Target, the MazG nucleotide pyrophosphohydrolase domain protein from Bacillales: MEIKDFEEWLIHFYNRRGWTDTTNFQKLGFLFEEVGELAQAIRLYEIRKDLPDSIPNDRHRIQENLYEELGDLLANVIIIANNYNISLDELINKHKHKLLKRFGS

Starting nanobody, numbered sequentially along the chain: QVQLVETGGGLVQPGGSLKLSCAASGSSISLYSVGWYRQAPGKQRELVATMGIYGGIYSEDSVKGRFTISRDNAKNTVYLQMNSLKPEDTAVYYCNAATPRSGFKEYWGQGTQVTVSS

Co-folded model of the target and the binder:
């Protein structure tokens, strides 16, 4: 799946459910919630990766949760950008240009 | 916590009308996007119609112009007015309240049967 196709699918998925029918500050609040969830997922991952092999842990579940929280965060960014008429391609290219201009290749 | 209970299902002839109600308790539905979904035997559950927090409405093409979602926040109730019913509308209809928050908080009712047959 191309990232542009995912963006289009995600916007349609949200619109069909009325999930874009929220204020910009509500959308920001949802993003803060996801940042908190990602922080918790990273903390758990980092604590568990250093455990000895003799200590049981749920590494598969912990890794799946990290994927989930990163995905949820990405979705929130895409939806906020869309509300300001910024496509993901525009966002990514503009950020790349900024870095190249400031630091070079 | 939101609990949802659907009522108003039943047997109706083709071309008839039916109004479903979904009573909510535990929290105000004004805080959620609400919707109706349906599932026919042997098929996947499908979205029928939704309403956002500020009243924006979406309906699937198969029911557009025939089904109307509404809500009464004072009564904490969601409705689905179904007109011009067809046999293919036969399904269990489920009420949904949801937000796009972490974990996608959503709540479902147990469903009400709608049967359209001559």
């Amino acid at each position: 799946m191309e990232i542009k196709d995912f963006e289009e699918w995600l916007i349609h998925f949200y619109n069909r459910r009325g999930w874009t029918d929220t204020t910009n500050f509500q959308k920001l609040g949802f993003l803060f919630e996801e940042v908190g969830e990602l922080a918790q997922a990273i903390r758990l991952y980092e604590i568990r990766k250093d455990l000895p092999d003799s200590i049981p842990n749920d590494r598969h579940r912990i890794q799946e949760n990290l994927y989930e929280e990163l995905g949820d965060l990405l979705a929130n960014v895409i939806i906020i950008a869309n509300n300001y008429n910024i496509s993901l391609d525009e966002l990514i290219n503009k950020h790349k240009h900024k870095l190249l201009k400031r630091f070079g290749s | 916590q939101v609990q949802l209970v659907e009522t108003g299902g039943g047997l109706v002839q083709p071309g008839g009308s039916l109004k479903l109600s979904c009573a909510a308790s535990g929290s105000s539905i004004s805080l959620y996007s609400v919707g109706w979904y349906r599932q026919a035997p042997g098929k996947q559950r499908e979205l029928v119609a939704t309403m956002g927090i500020y009243g924006g409405i979406y309906s699937e093409d198969s029911v557009k112009g025939r089904f109307t979602i509404s809500r009464d926040n004072a009564k904490n109730t969601v409705y689905l007015q179904m007109n011009s019913l067809k046999p293919e509308d036969t399904a269990v209809y489920y009420c949904n309240a949801a937000t796009p928050r972490s974990g996608f908080k959503e709540y479902w009712g147990q469903g009400t049967q709608v049967t359209v047959s001559s």

All structures and outcomes here were computed, and none was measured in an experiment.

## Variant 1: positions 50, 54 and 99

Changing T to I at position 50 and Y to F at position 54 in CDR2, with T to Q at position 99 in CDR3, gave a far poorer predicted binder. No reliable binding pose emerged. The substitutions removed hydroxyls that had hydrogen-bonded to the target, from T50 to the R16 backbone and from Y54 to Q26, but their effects could not be separated.

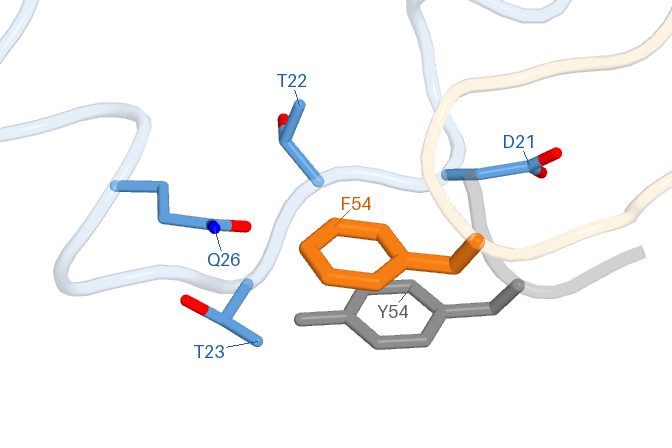
Y to F at position 54 near target D21, T22, T23 and Q26, with the old side chain gray, the new one orange and target residues blue. Each close-up shows one of several predicted models, with close polar atoms joined by dashes; only those that persist from model to model count as bonds in the text.

## Variant 2: position 56

With G to R at position 56 in CDR2, predicted affinity increased. Glycine had offered target D21 only a backbone hydrogen bond. Arginine kept that bond and also lay against D21, where its positive charge plausibly suited the acidic side chain. This variant became the parent sequence, the basis for further substitutions and comparisons.

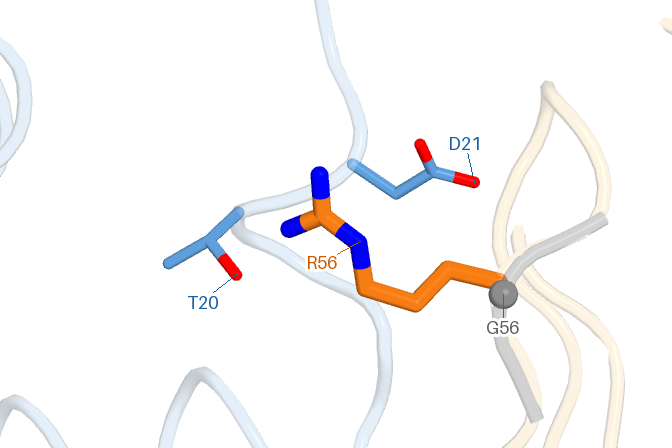
G to R at position 56, with target T20 and D21.

## Variant 3: position 102

S to D at position 102 in CDR3 ranked worse. Serine had contacted target Y14, whereas aspartate made a backbone hydrogen bond to target E33 and sat close to E37. Repulsion from this acidic helix probably contributed, and binder I53 also lost its bond to target D21.

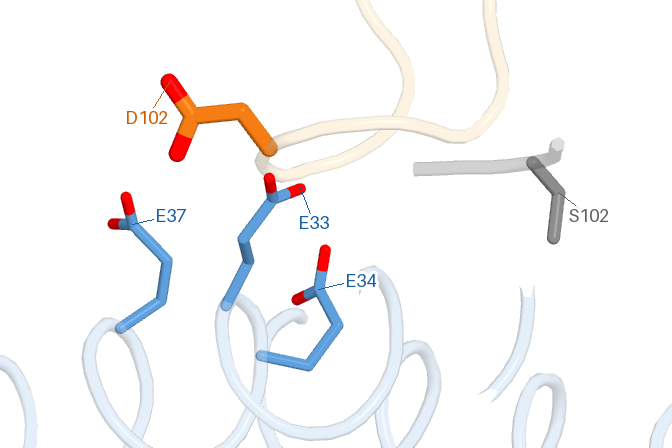
S to D at position 102 near target E33, E34 and E37, with the old binder laid onto the new pose.

## Variant 4: positions 33 and 100

Predicted affinity decreased sharply with S to D at position 33 in CDR1 and P to V at position 100 in CDR3. S33 had hydrogen-bonded to the backbone of target G18, and P100 had rested on target W19, T22 and F30. The variant could not be placed with confidence. Either burying a charge or losing the rigid proline might have been responsible.

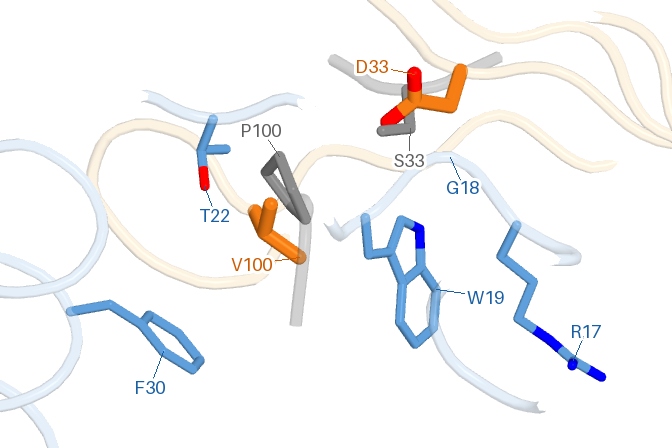
S to D at position 33 and P to V at position 100, with target R17, G18, W19, T22 and F30.

## Variant 5: position 56

R to N at position 56 produced a poorer predicted binder. Asparagine still touched target D21, but the backbone hydrogen bond was gone, along with the positive charge. New contacts elsewhere did not compensate, supporting the idea that a long, basic side chain suited this spot.

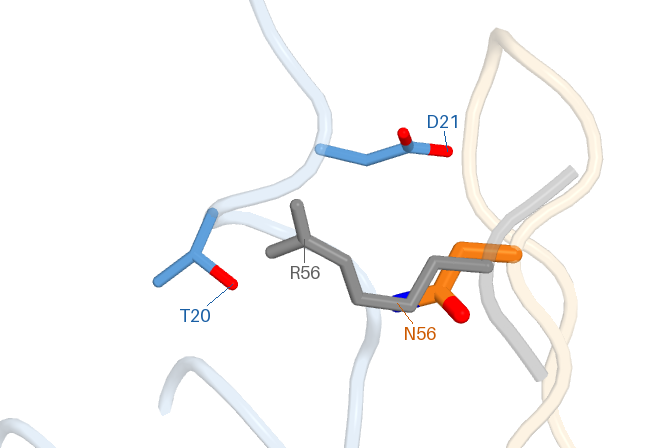
R to N at position 56, beside target T20 and D21.

## Variant 6: positions 56 and 102

The combination of R to W at position 56 and S to Y at position 102 ranked far worse. Tryptophan lay against target N15 and G18 instead of D21, and binder I53 and Y54 lost their backbone bonds to D21 too. Y102 gave up target Y14 and only grazed E33 and E34. The disturbed hold on D21 was a likely cause, though neither substitution was isolated.

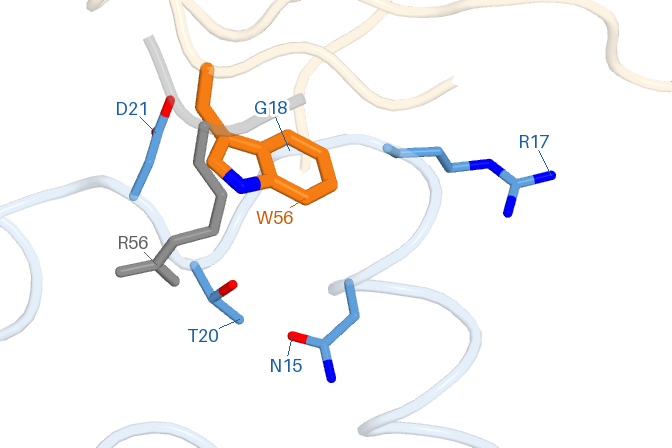
R to W at position 56, with target N15, R17, G18, T20 and D21.

## Variant 7: position 52

G to F at position 52 in CDR2 made a much poorer predicted binder, with no dependable pose. Glycine had only brushed target G18 and D21. Such light contact need not mean spare room: the lack of a side chain may have let CDR2 approach the target loop closely.

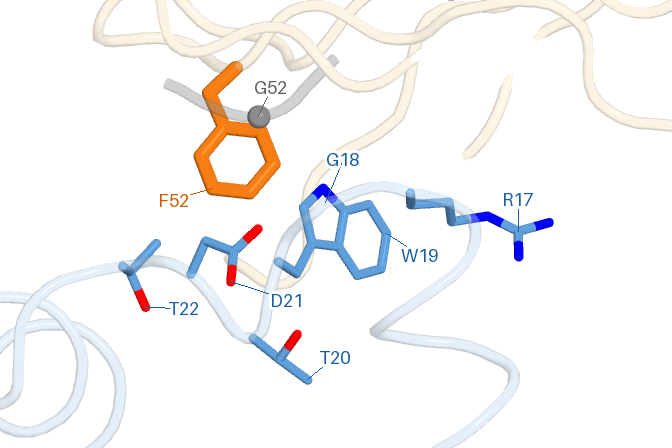
G to F at position 52, beside the target stretch from R17 to T22.

## Variant 8: position 103

After G to R at position 103 in CDR3, predicted affinity was essentially unchanged. Glycine had scarcely touched target D72, while arginine reached target E37 without forming a salt bridge. Placing a positive charge near an acid was apparently not enough, and the parent sequence was retained.

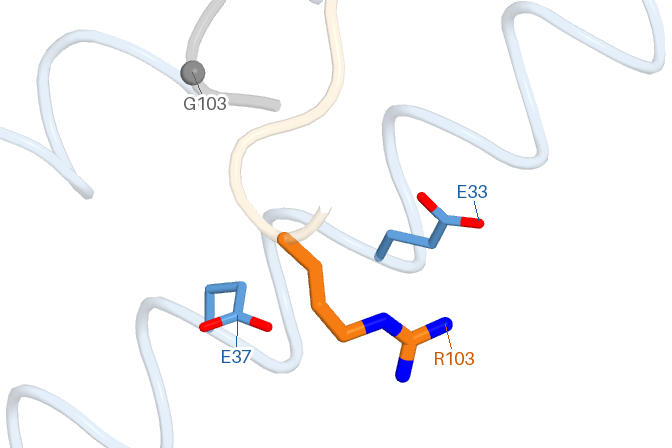
G to R at position 103 near target E33 and E37, with the old binder laid onto the new pose.

## Variant 9: positions 101 and 104

R to F at position 101 and F to Y at position 104, both in CDR3, ranked level with the parent sequence. F101 touched target T22 and F30 but could not keep arginine's salt bridge to E33. Where F104 had made no lasting contact, tyrosine hydrogen-bonded to target Y14 and nestled against Y14, W19 and D72. A loss and a gain may have cancelled, and neither substitution was kept.

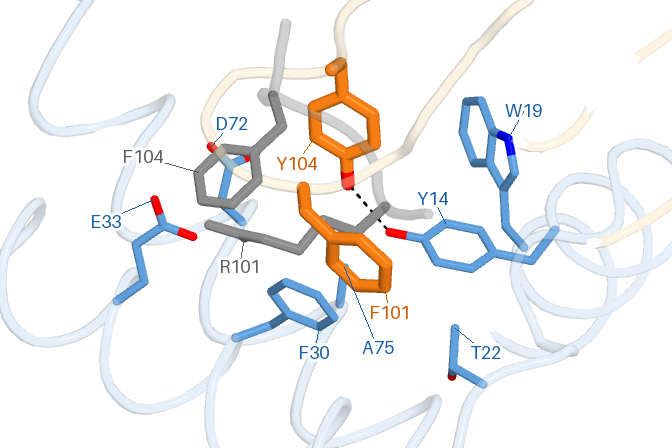
R to F at position 101 and F to Y at position 104, with target Y14, W19, F30, E33 and D72.

## Variant 10: position 52

With G to E at position 52, predicted affinity decreased steeply. Glycine's close approach to target G18 and D21 gave way to no credible pose. Glutamate might have repelled D21, but since neutral phenylalanine had fared similarly, lack of space was the simpler inference.

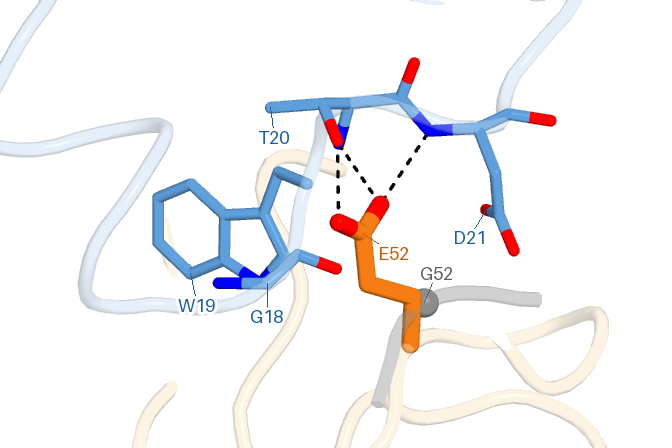
G to E at position 52, with target G18, W19, T20 and D21.

## Variant 11: positions 58 and 100

Y to L at position 58 in CDR2, together with P to G at position 100, ranked far worse. No convincing complex was modelled. Y58 had leaned on target R16, and glycine could replace neither proline's stiffness nor its contact with target W19, T22 and F30. Both variants lacking P100 had fared badly, although each carried a second substitution.

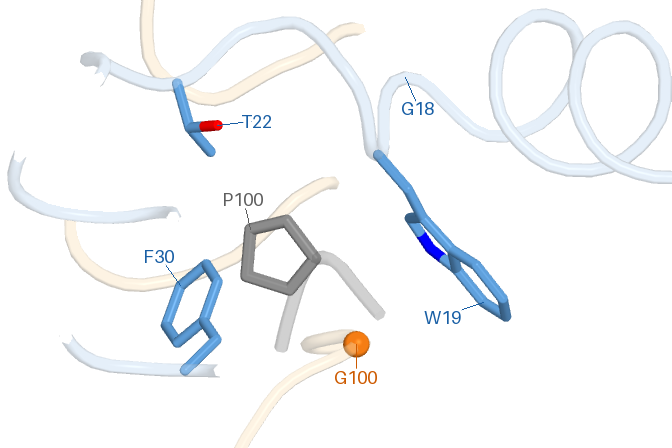
P to G at position 100 near target G18, W19, T22 and F30, with the variant laid onto the earlier design's pose.

## Variant 12: position 54

On its own, Y to F at position 54 was a poorer predicted binder. Phenylalanine preserved the contacts with target D21, T22 and T23 but lost those with Q26, including the hydrogen bond. An aromatic ring here therefore seemed to be better off with its hydroxyl.

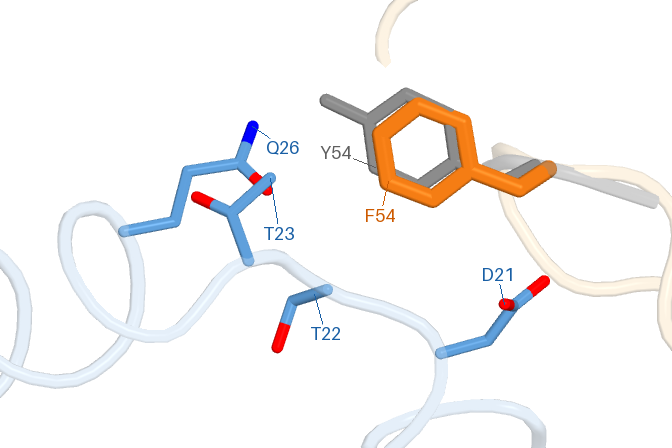
Y to F at position 54, with target D21, T22, T23 and Q26.

## Variant 13: positions 33, 53 and 104

Predicted affinity increased with S to A at position 33, I to F at position 53 in CDR2, and F to Y at position 104. Alanine surrendered the hydrogen bond to target G18. F53 kept the backbone bond to target D21 and added contact with T22, while Y104 again bonded to target Y14 and settled against W19 and D72.

Binder S102 and G103 also gained hydrogen bonds to target E33 and E34, respectively, suggesting a better-seated CDR3. The credit could not be divided, and all three substitutions entered the parent sequence.

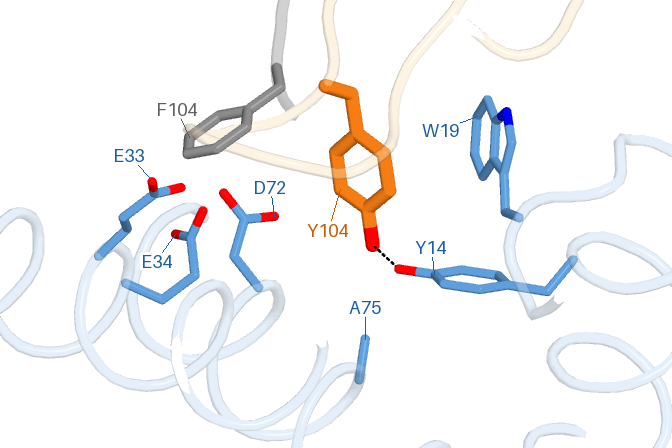
F to Y at position 104, with target Y14, W19, E33, E34 and D72.

## Variant 14: positions 50, 54 and 56

A variant with T to S at position 50, Y to K at position 54 and R to E at position 56 ranked worse. Serine kept the bond to the target R16 backbone but packed less, and lysine lost target T23 and Q26. Glutamate dropped arginine's hydrogen bond to target T20 and put a negative charge beside D21. CDR3 lost hydrogen bonds as well, so several changes may have contributed.

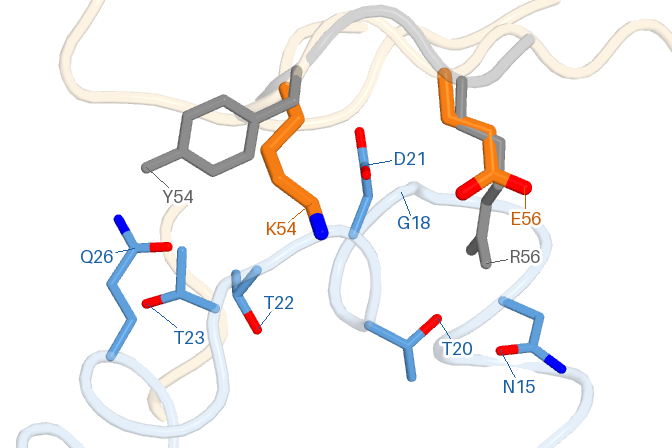
Y to K at position 54 and R to E at position 56, with target T20, D21, T22, T23 and Q26.

## Variant 15: positions 58, 101 and 103

Y to R at position 58, R to Q at position 101 and G to A at position 103 yielded a far poorer predicted binder. R58 stayed against target R16 and bonded to the N15 backbone. Q101 kept target F30 but lost the E33 salt bridge, and A103 lost glycine's backbone bond to E34. Binder F53 and Y54 also let go of their backbone bonds to target D21, suggesting that both loops had loosened.

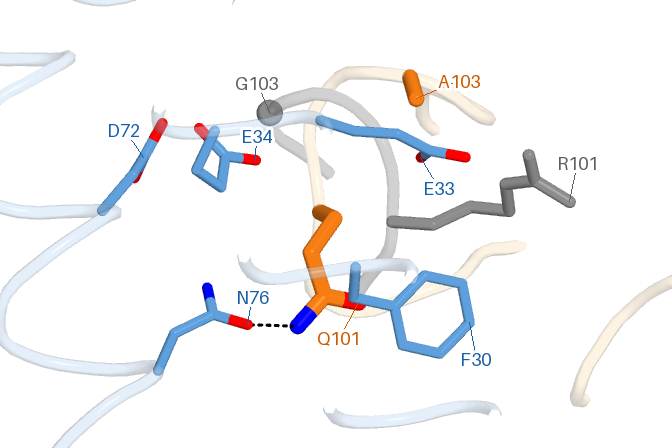
R to Q at position 101 and G to A at position 103, with target F30, E33, E34 and D72.

## Variant 16: positions 55 and 104

Predicted affinity decreased with G to A at position 55 in CDR2 and Y to S at position 104. Alanine maintained the backbone bond to target D21, but serine retained none of tyrosine's contacts with target Y14, W19 and D72. Neighboring CDR3 contacts rearranged too. The missing ring was the likelier cause, though it was not tested alone.

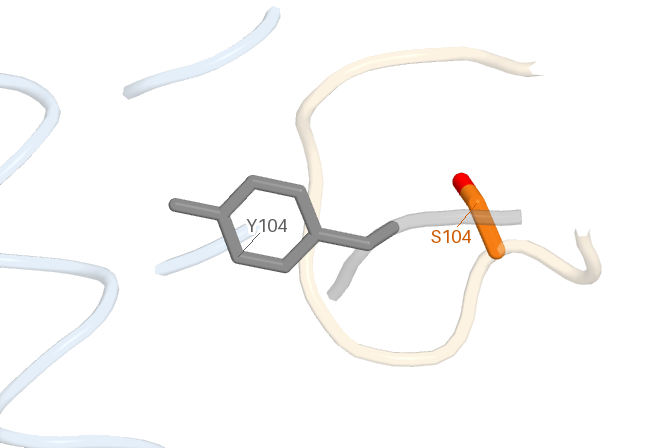
Y to S at position 104, with the old binder laid onto the new pose and no target residue close enough to draw.

## Variant 17: positions 53 and 54

Pairing F to H at position 53 with Y to F at position 54 ranked much worse. Both residues kept their backbone bonds to target D21, but the more polar histidine lost target T22, and F54 again lost Q26. CDR3 also shed its hydrogen bonds to target E33 and E34. The drop exceeded that of variant 12, hinting that F53 mattered, although the parent sequences differed.

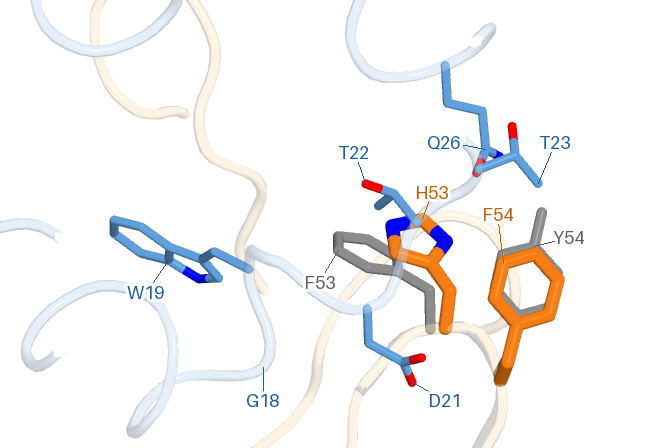
F to H at position 53 and Y to F at position 54, with target W19, D21, T22, T23 and Q26.

## Variant 18: position 98

A to V at position 98 in CDR3 brought a large decrease in predicted affinity. Both residues touched target W19, so the local contact did not explain it. In CDR2, however, T50 lost packing against target R16, Y54 lost T23, and G55 lost its bond to D21. The branched side chain may have pushed the binder out of position.

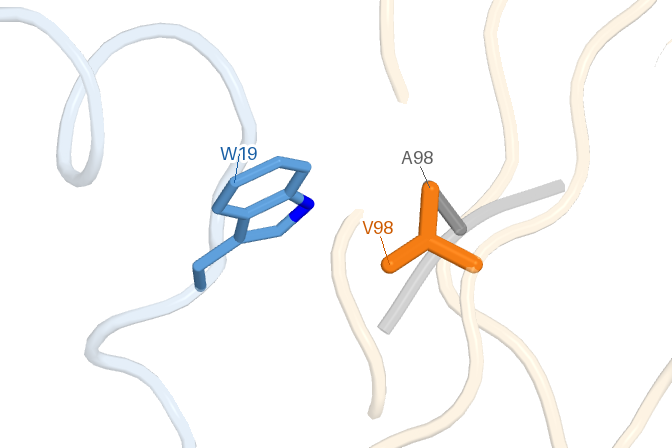
A to V at position 98, against target W19.

## Variant 19: positions 54 and 102

Y to L at position 54 with S to R at position 102 gave a better predicted binder. Leucine gave up target Q26 but still covered D21, T22 and T23, and both it and F53 gained backbone-to-backbone hydrogen bonds with D21. Arginine traded serine's hydrogen bonds to target E33 for packing against that residue and a backbone bond to E34.

A closer CDR2 fit, a positive charge by the acidic helix, or both could explain the gain. The Q26 bond was evidently dispensable in this combination, and both substitutions were kept.

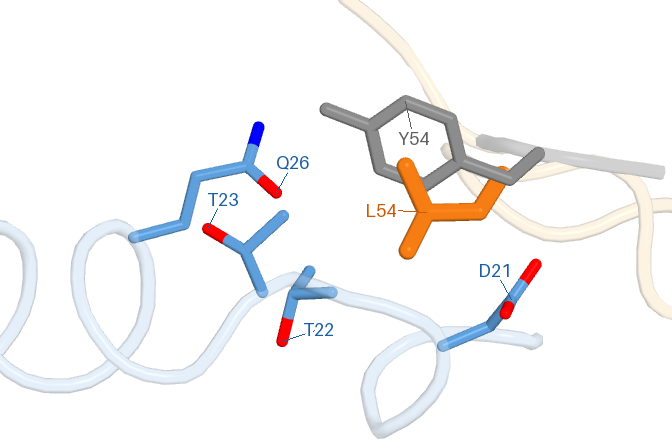
Y to L at position 54, with target D21, T22, T23 and Q26.

## What the predictions favored

Variant 19 was the best design overall and a far better predicted binder than the starting nanobody. It carried A33, F53, L54, R56, R102 and Y104.

Final sequence: QVQLVETGGGLVQPGGSLKLSCAASGSSISLYAVGWYRQAPGKQRELVATMGFLGRIYSEDSVKGRFTISRDNAKNTVYLQMNSLKPEDTAVYYCNAATPRRGYKEYWGQGTQVTVSS

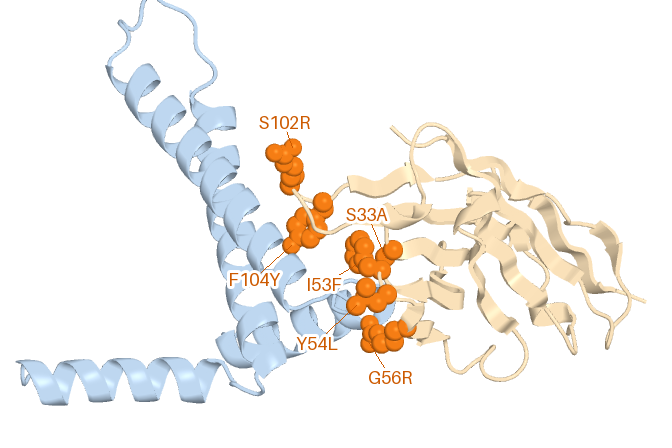
The whole final complex, with the target pale blue, the binder pale orange and side chains that differ from the start as orange spheres.

The predictions favored a close hold on the target loop around D21, made by the backbone of binder residues 53 to 56. Hydrophobic F53 and L54 covered the neighboring loop residues, and arginine was the preferred side chain at position 56. Binder T50, Y58 and framework L47 enclosed target R16, while framework E60 supplied a salt bridge to it.

In CDR3, the favored design set small A98, rigid P100 and aromatic Y104 against target W19, with Y104 also hydrogen-bonding to target Y14. Basic R101 and R102 faced the acidic helix bearing target E33 and E34, and R101 also rested on F30. Many of these preferences came from combined substitutions and remained tentative.

The clearest things to avoid were bulk at positions 52 and 98, a negative charge at 102, and phenylalanine at 54. Less directly, the predictions argued against replacing P100, shrinking Y104, or placing an acid or a bulky ring at position 56.